Designing a helical minibinder against a bacterial CobQ/CobB/MinD/ParA domain

A binder for this site has to solve two chemical problems at once. The target, a bacterial CobQ/CobB/MinD/ParA nucleotide binding domain protein, presents a small nonpolar patch on its helices, bordered by arginines and lysines. Covering the patch excludes water, but the neighboring charges must remain solvated or find partners.

Target sequence: MILVVGHTKGGVGKSLLAVNLAIARARCGHRKVLLVDGDHQATAVKFTELRAQVTGKSDYTAISLVGSALRTQVRQLAPNYNDVVIDVGGQDTTSLRAALTVAHKLLVPVPPRTWEIWATEQLVPLVEEAQEINESLRAFTVINAADPQGQDNEQAACLLREFEPTLTYLDVPLVRRKTWSDAITQGQAVHECKPRNSKAVAELVALVRAIYRKAGN

Starting binder, 90 residues: DELDELRGNAAFIIDIALHAVGDKPNVFDMSFEEKFRVAKREVFALLDAVAPDVEFTPEFRAELKERIKEAVKRFHRAVMEEKRRRERRQ

Predicted starting complex, target first:
Amino acid sequence: MILVVGHTKGGVGKSLLAVNLAIARARCGHRKVLLVDGDHQATAVKFTELRAQVTGKSDYTAISLVGSALRTQVRQLAPNYNDVVIDVGGQDTTSLRAALTVAHKLLVPVPPRTWEIWATEQLVPLVEEAQEINESLRAFTVINAADPQGQDNEQAACLLREFEPTLTYLDVPLVRRKTWSDAITQGQAVHECKPRNSKAVAELVALVRAIYRKAGN
Amino acid sequence: DELDELRGNAAFIIDIALHAVGDKPNVFDMSFEEKFRVAKREVFALLDAVAPDVEFTPEFRAELKERIKEAVKRFHRAVMEEKRRRERRQ
Repeated sequence: MILVVGHTKGGVGKSLLAVNLAIARARCGHRKVLLVDGDHQATAVKFTELRAQVTGKSDYTAISLVGSALRTQVRQLAPNYNDVVIDVGGQDTTSLRAALTVAHKLLVPVPPRTWEIWATEQLVPLVEEAQEINESLRAFTVINAADPQGQDNEQAACLLREFEPTLTYLDVPLVRRKTWSDAITQGQAVHECKPRNSKAVAELVALVRAIYRKAGN
Repeated sequence: DELDELRGNAAFIIDIALHAVGDKPNVFDMSFEEKFRVAKREVFALLDAVAPDVEFTPEFRAELKERIKEAVKRFHRAVMEEKRRRERRQ
């Protein structure tokens, strides 16, 4: 499956989720996984280099692809892999638009602040445009860095549901936890770090289950 | 088919459980049976946390136990090979 993890804004946790999902899929029964870094910051490639240095292997293949060439290159490479995860975003939407033309799914992480949710509205026309060429494209929002106490998450979910049916809300929030950033700084997925945060791990498993469901569910 | 979806995620859930086994300070001295018991407990604890409203059939539980057993066999072999490698370095 080709999954895009993306947003037009930075600081929403897209690269963090992209690497955790790539590792999770690589651990799913000998899957071949391609991680595409579509961001000029090269955060996913830098993480992959750190991971190889710390653990001796990364469990997936990582490459950098940006701009309109991303569509052609992903189409050529994707048949060699069971899963492709594309980490893409930023104000220049060229790479994002190209990625959406070949993706099966888009995952949009959104912090539970009202301004961040309103900014997510900008993705609606981009997804609708991509669906004219890529009719099977499914797009989803998920709350990232959710408040542990939970009350603001219900309001955020209500606002995100207003973008349905174009952006389907996934009710599997990822709570703000130090363990997410701690794992990244060690070149690890959240389930690999010590000490292990069982709540964060359960949240990742729930997300993997929700986004990698069979088509037509 | 919530059970079918959980079955599709079983390899990742088992991988998480093996990391929990590998974190034990006595992992090099644990028997296969001890590793299997810990891994089995971790898998079902995670399933209870992620899918609390799903009823697990005896057939699903038996299938999952066999998959855990096979994964722990491979993990145990790898741990014992690493133990021998470290002993040779000394």

All structures and effects described here come from calculation, and none has been measured in an experiment.

The binder's first helix initially supplies most of the interface. Its Phe12, Ile13 and Ile16 cover nonpolar surface around the target's His191 and Val205, while its Glu5, Asp15 and Asp23 form salt bridges. Leu46 and Val50, on the second helix, rest against the target's Ala202 and Val205. Each step makes substitutions in the parent, the best design so far, and is compared with it.

The first step combines Glu2→Lys with Asp23→Asn, and the variant ranks far worse. No reliable complex is predicted. In the parent, Asp23 pairs with the target's Lys194 and Arg196, and Glu2 grazes its Arg209. Neutralizing one acid and reversing the other probably weakens attraction to this basic surface.

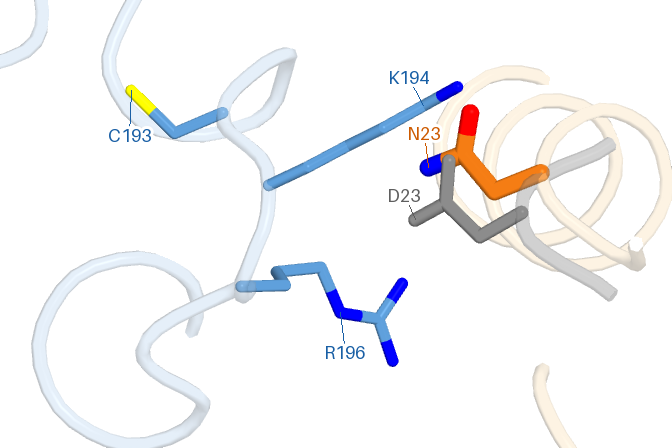
Asp23→Asn near the target's Lys194 and Arg196, with the old side chain gray, the new one orange and target residues blue. The close-ups each come from a single predicted structure, whose polar contacts are dashed; some don't hold up in repeat predictions, and the text doesn't count them.

With Asp15→Ala and Ala20→Gly, predicted affinity is far lower, and the binder's placement becomes uncertain. Alanine can supply neither Asp15's salt bridge to the target's Arg27 nor its hydrogen bond to His191. Ala20 only brushes the target's Arg196, but glycine there may also loosen the helix.

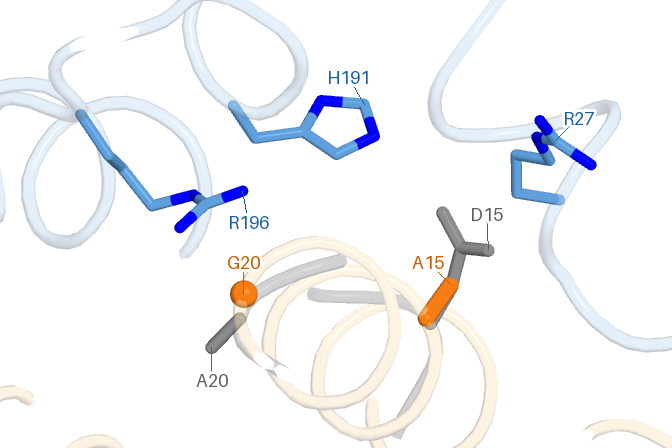
Asp15→Ala and Ala20→Gly, overlaid on the parent's pose, with the target's Arg27, His191 and Arg196.

Glu2→Lys together with Glu5→Lys is strongly disfavored by the calculation, which finds no convincing pose. Glu5 had formed a salt bridge with the target's Arg213. Two lysines near that residue and Arg209 would plausibly turn attraction into repulsion.

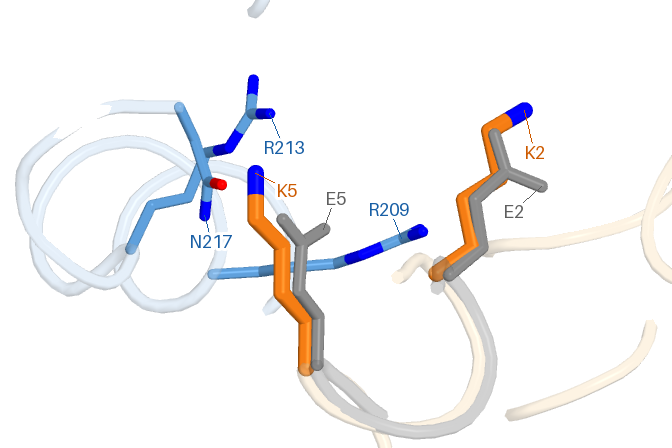
Glu2→Lys and Glu5→Lys, overlaid on the parent's pose, with the target's Arg209 and Arg213.

Next come Glu5→Val and Ile16→Thr, giving what is expected to be a much weaker binder with no dependable pose. Valine cannot pair with the target's Arg213, and threonine is smaller and more polar than the isoleucine that lay against its His191 and Val201. Either loss could be responsible.

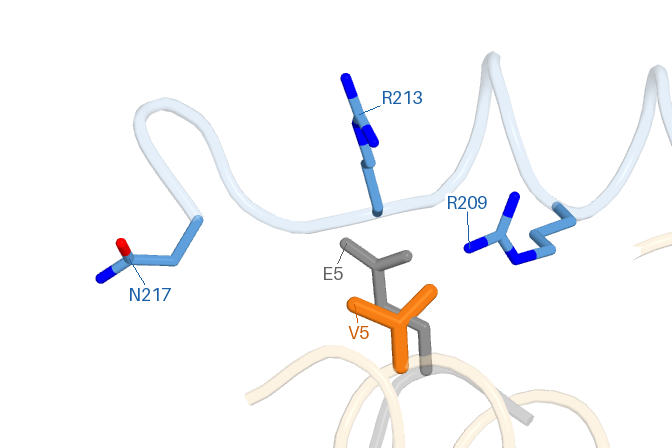
Glu5→Val with the target's Arg209 and Arg213.

Ala11→Ser with Asp23→Thr ranks far worse, and the complex cannot be modelled with confidence. Serine adds a hydroxyl where alanine touched the target's Cys28, and threonine removes the charge facing its Lys194 and Arg196. The charge loss, shared with the first step, is a reasonable but unproven cause.

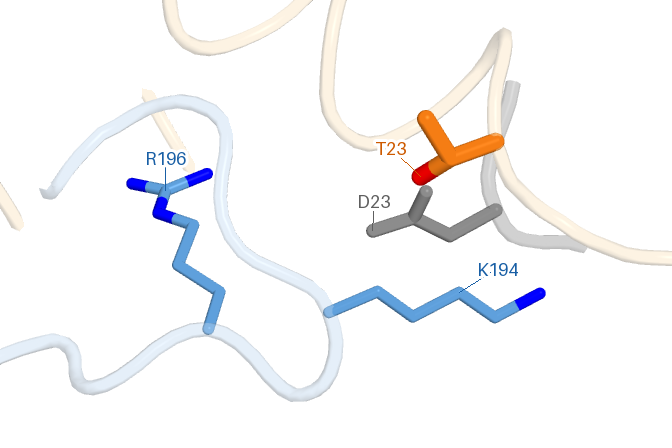
Asp23→Thr with the target's Lys194 and Arg196.

For Ala11→Gly and Ala49→Lys, predicted affinity is far higher. Gly11 only skims the target's Arg27 and Cys28, while the binder's Phe12 trades contact with Cys28 for packing and a backbone-to-backbone hydrogen bond with Arg27. Removing a methyl group may let the helix settle closer. Lys49 reaches the target's Ala202, where alanine made no steady contact, so the credit cannot be divided. The binder's Glu5 also shifts from the target's Arg213 toward Arg209. This variant becomes the parent.

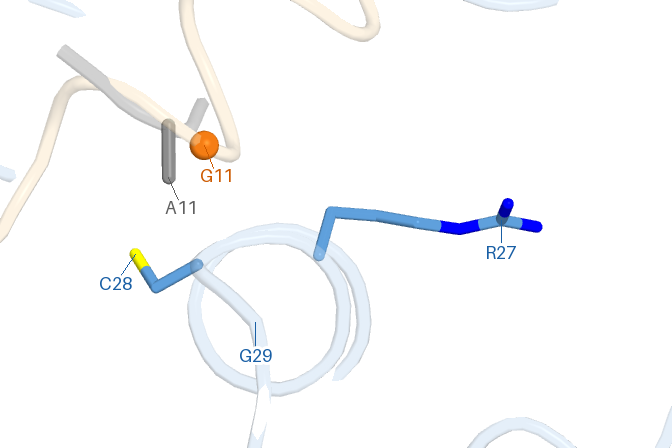
Ala11→Gly with the target's Arg27, Cys28 and Gly29.

Asn9→Leu and Ala78→Glu yield a design that ranks better. In the parent, Asn9 makes only glancing contacts, whereas leucine lies against the target's Val208 and Arg209, a sensible fit because arginine has a nonpolar stem. The binder's Asp53 gains a salt bridge to Arg209 as Glu5 and Leu6 leave it, and Ile13 regains the target's Val205. Position 78 has no steady target contact, making leucine the likelier contributor, although it is not tested alone. Both substitutions are carried forward.

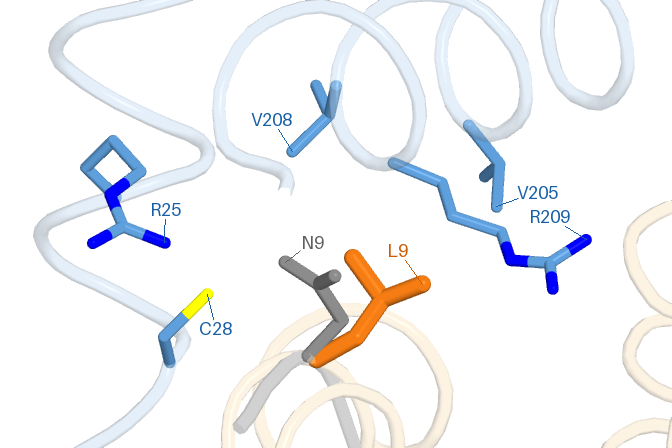
Asn9→Leu with the target's Val205, Val208 and Arg209.

The pair Leu6→Tyr and Leu46→Tyr is strongly disfavored by the calculation. The binder adopts a different pose, in which Tyr46 meets the target's Ser181 and Thr185 and Tyr6 has no lasting partner. Leu6 had been marginal, but Leu46 had fitted against the target's Ala202 and Val205, where a bulky phenol may lack room.

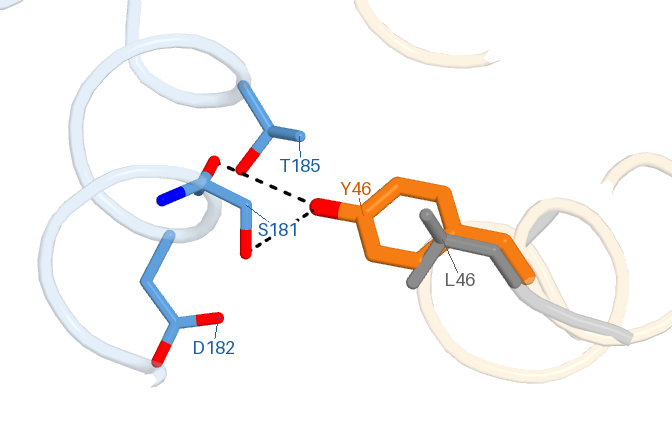
Leu46→Tyr, with the old binder overlaid on the new pose, near the target's Ser181 and Thr185.

Phe12→Arg with Val54→Tyr is expected to make a far weaker binder, and no trustworthy pose emerges. The parent's Phe12 sits among the target's Ala24, Arg27, His191, Leu204 and Val205, where burying a positive charge is probably costly. Val54 had hardly touched the target's Arg209.

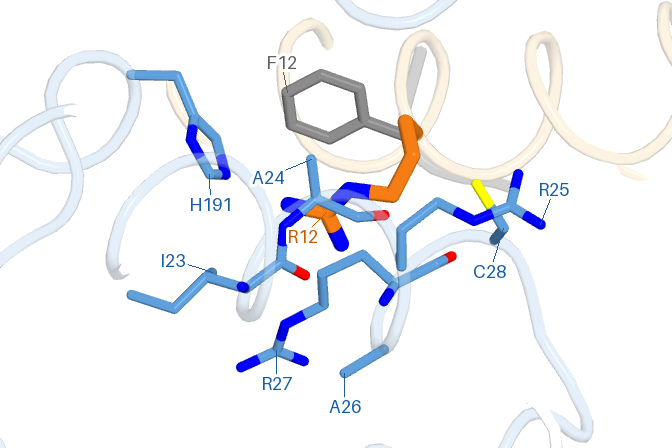
Phe12→Arg, overlaid on the parent's pose, with the target's Ala24, Arg27, Cys28 and His191.

After Asp23→Glu and Ala51→Thr, predicted affinity is essentially unchanged. Whereas Asp23 in this parent rests against the target's Lys194, glutamate reaches Arg196, forming a salt bridge and a hydrogen bond to its backbone. Thr51 makes fuller contact with the target's Arg209, while the binder's Glu2 loses its bridge there. Either acid appears acceptable at position 23, and the parent is retained.

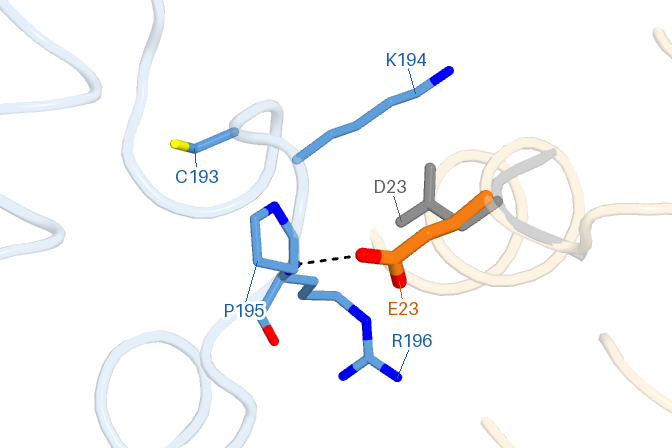
Asp23→Glu with the target's Lys194, Pro195 and Arg196.

Combining Glu2→Asn with Phe12→Asp ranks far worse and leaves the binding mode unresolved. Asparagine gives up a salt bridge to the target's Arg209, and aspartate puts a small charged group where the ring was. Alongside the arginine result, this suggests that position 12 tolerates neither sign of charge.

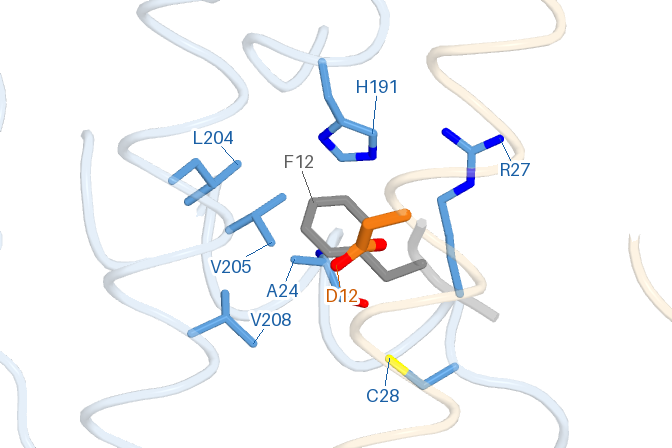
Phe12→Asp with the target's Ala24, His191, Leu204 and Val205.

With Glu5→Gln and Val50→Trp, predicted affinity is much lower. The parent's Glu5 bridges to the target's Arg213, and its Val50 touches the target's Val205 and makes a backbone hydrogen bond to Arg209. The variant docks differently, with Gln5 against the target's Leu50 and Trp50 against its Ser181 and Thr185. As at position 46, a large ring may not fit, though the lost charge could also matter.

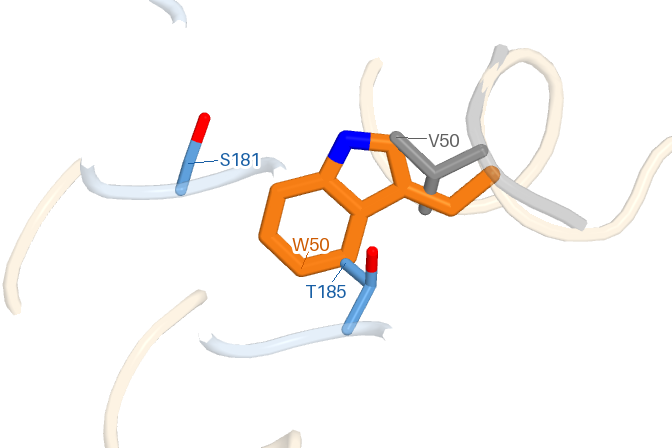
Val50→Trp, with the old binder overlaid on the new pose, near the target's Ser181 and Thr185.

Gly8→Ile and Phe12→Trp leave the ranking about the same. Isoleucine rests on the target's Cys28, which glycine scarcely reached. Tryptophan keeps the phenylalanine's contacts, adds the target's Cys28 and Val208, and hydrogen bonds to His191. A larger aromatic evidently fits, but the extra contacts bring no predicted gain, and the parent stays.

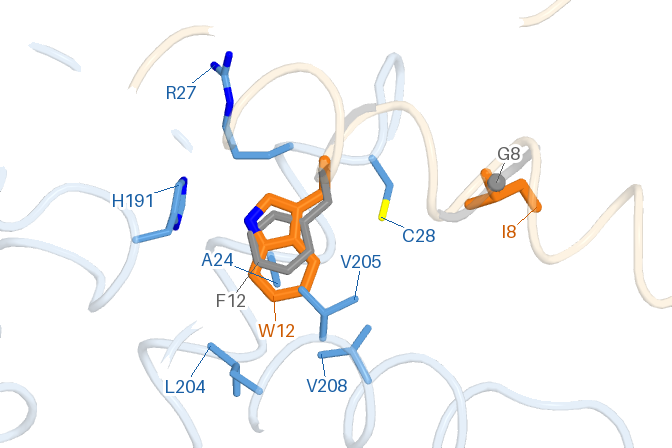
Gly8→Ile and Phe12→Trp with the target's Cys28, His191, Val205 and Val208.

The single substitution Phe56→Leu is favored by the calculation. Neither side chain in this binder loop makes steady contact with the target, so direct contacts do not explain the result. Elsewhere, Leu9 gains the target's Val205, Phe12 regains its Cys28, and Glu2 loses its bridge to Arg209, perhaps through an adjustment of the binder's own packing. Leu56 is carried forward.

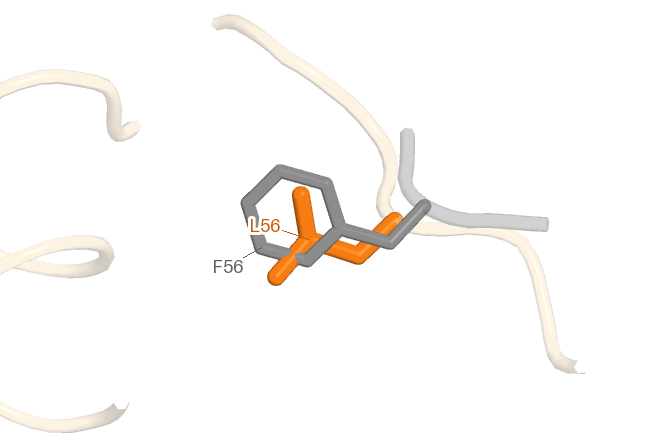
Phe56→Leu, with no target residue close enough to be drawn.

Glu5→Ala with Phe12→Leu is expected to give a weaker binder. Alanine loses the salt bridge to the target's Arg213. Leu12 keeps the backbone hydrogen bond to the target's Arg27 and touches Val208, but loses Leu204 and Val205, and the binder's Leu9 also leaves Val205. Leucine may fill the pocket less well than an aromatic ring, although the two substitutions cannot be separated.

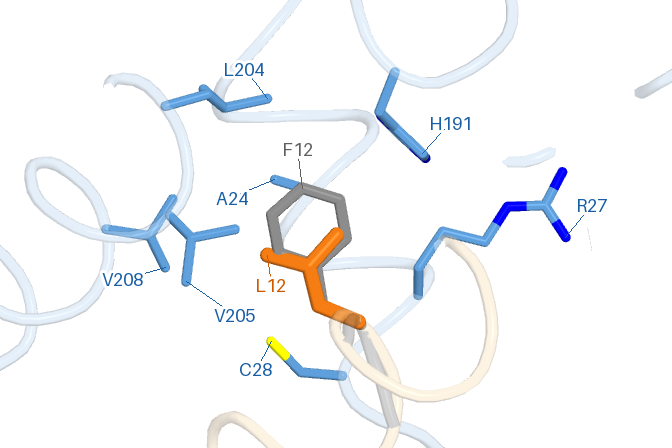
Phe12→Leu with the target's Arg27, Leu204, Val205 and Val208.

The best design overall carries Asn9→Leu, Ala11→Gly, Ala49→Lys, Phe56→Leu and Ala78→Glu. It ranks far better than the start, and its interface is predicted with confidence.

Final binder: DELDELRGLAGFIIDIALHAVGDKPNVFDMSFEEKFRVAKREVFALLDKVAPDVELTPEFRAELKERIKEAVKRFHREVMEEKRRRERRQ

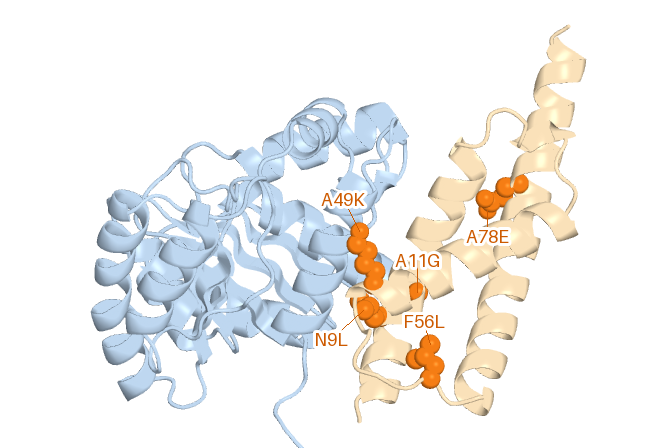
The final complex, with the target pale blue, the binder pale orange and the side chains that differ from the start as orange spheres.

For this target, the predictions favor a nonpolar center with acidic edges. Binder position 12 calls for phenylalanine or tryptophan, flanked by aliphatic residues at 9, 13 and 16 that cover the target's Val201, Val205 and Val208. Leu46 and Val50 suit the surface at the target's Ala202 and Val205. Gly11 and Lys49 are favored as a pair, and Leu56 appears to help indirectly.

Around this center, the modelled interface uses Glu5 opposite the target's Arg213, Asp15 opposite Arg27, an acid at 23 near Lys194 and Arg196, and Asp53 opposite Arg209. Most of the evidence comes from paired substitutions, so the pattern is firmer than any single assignment. The calculations argue against charge at position 12, large aromatics at 46 or 50, and removing or reversing the acids along the first helix.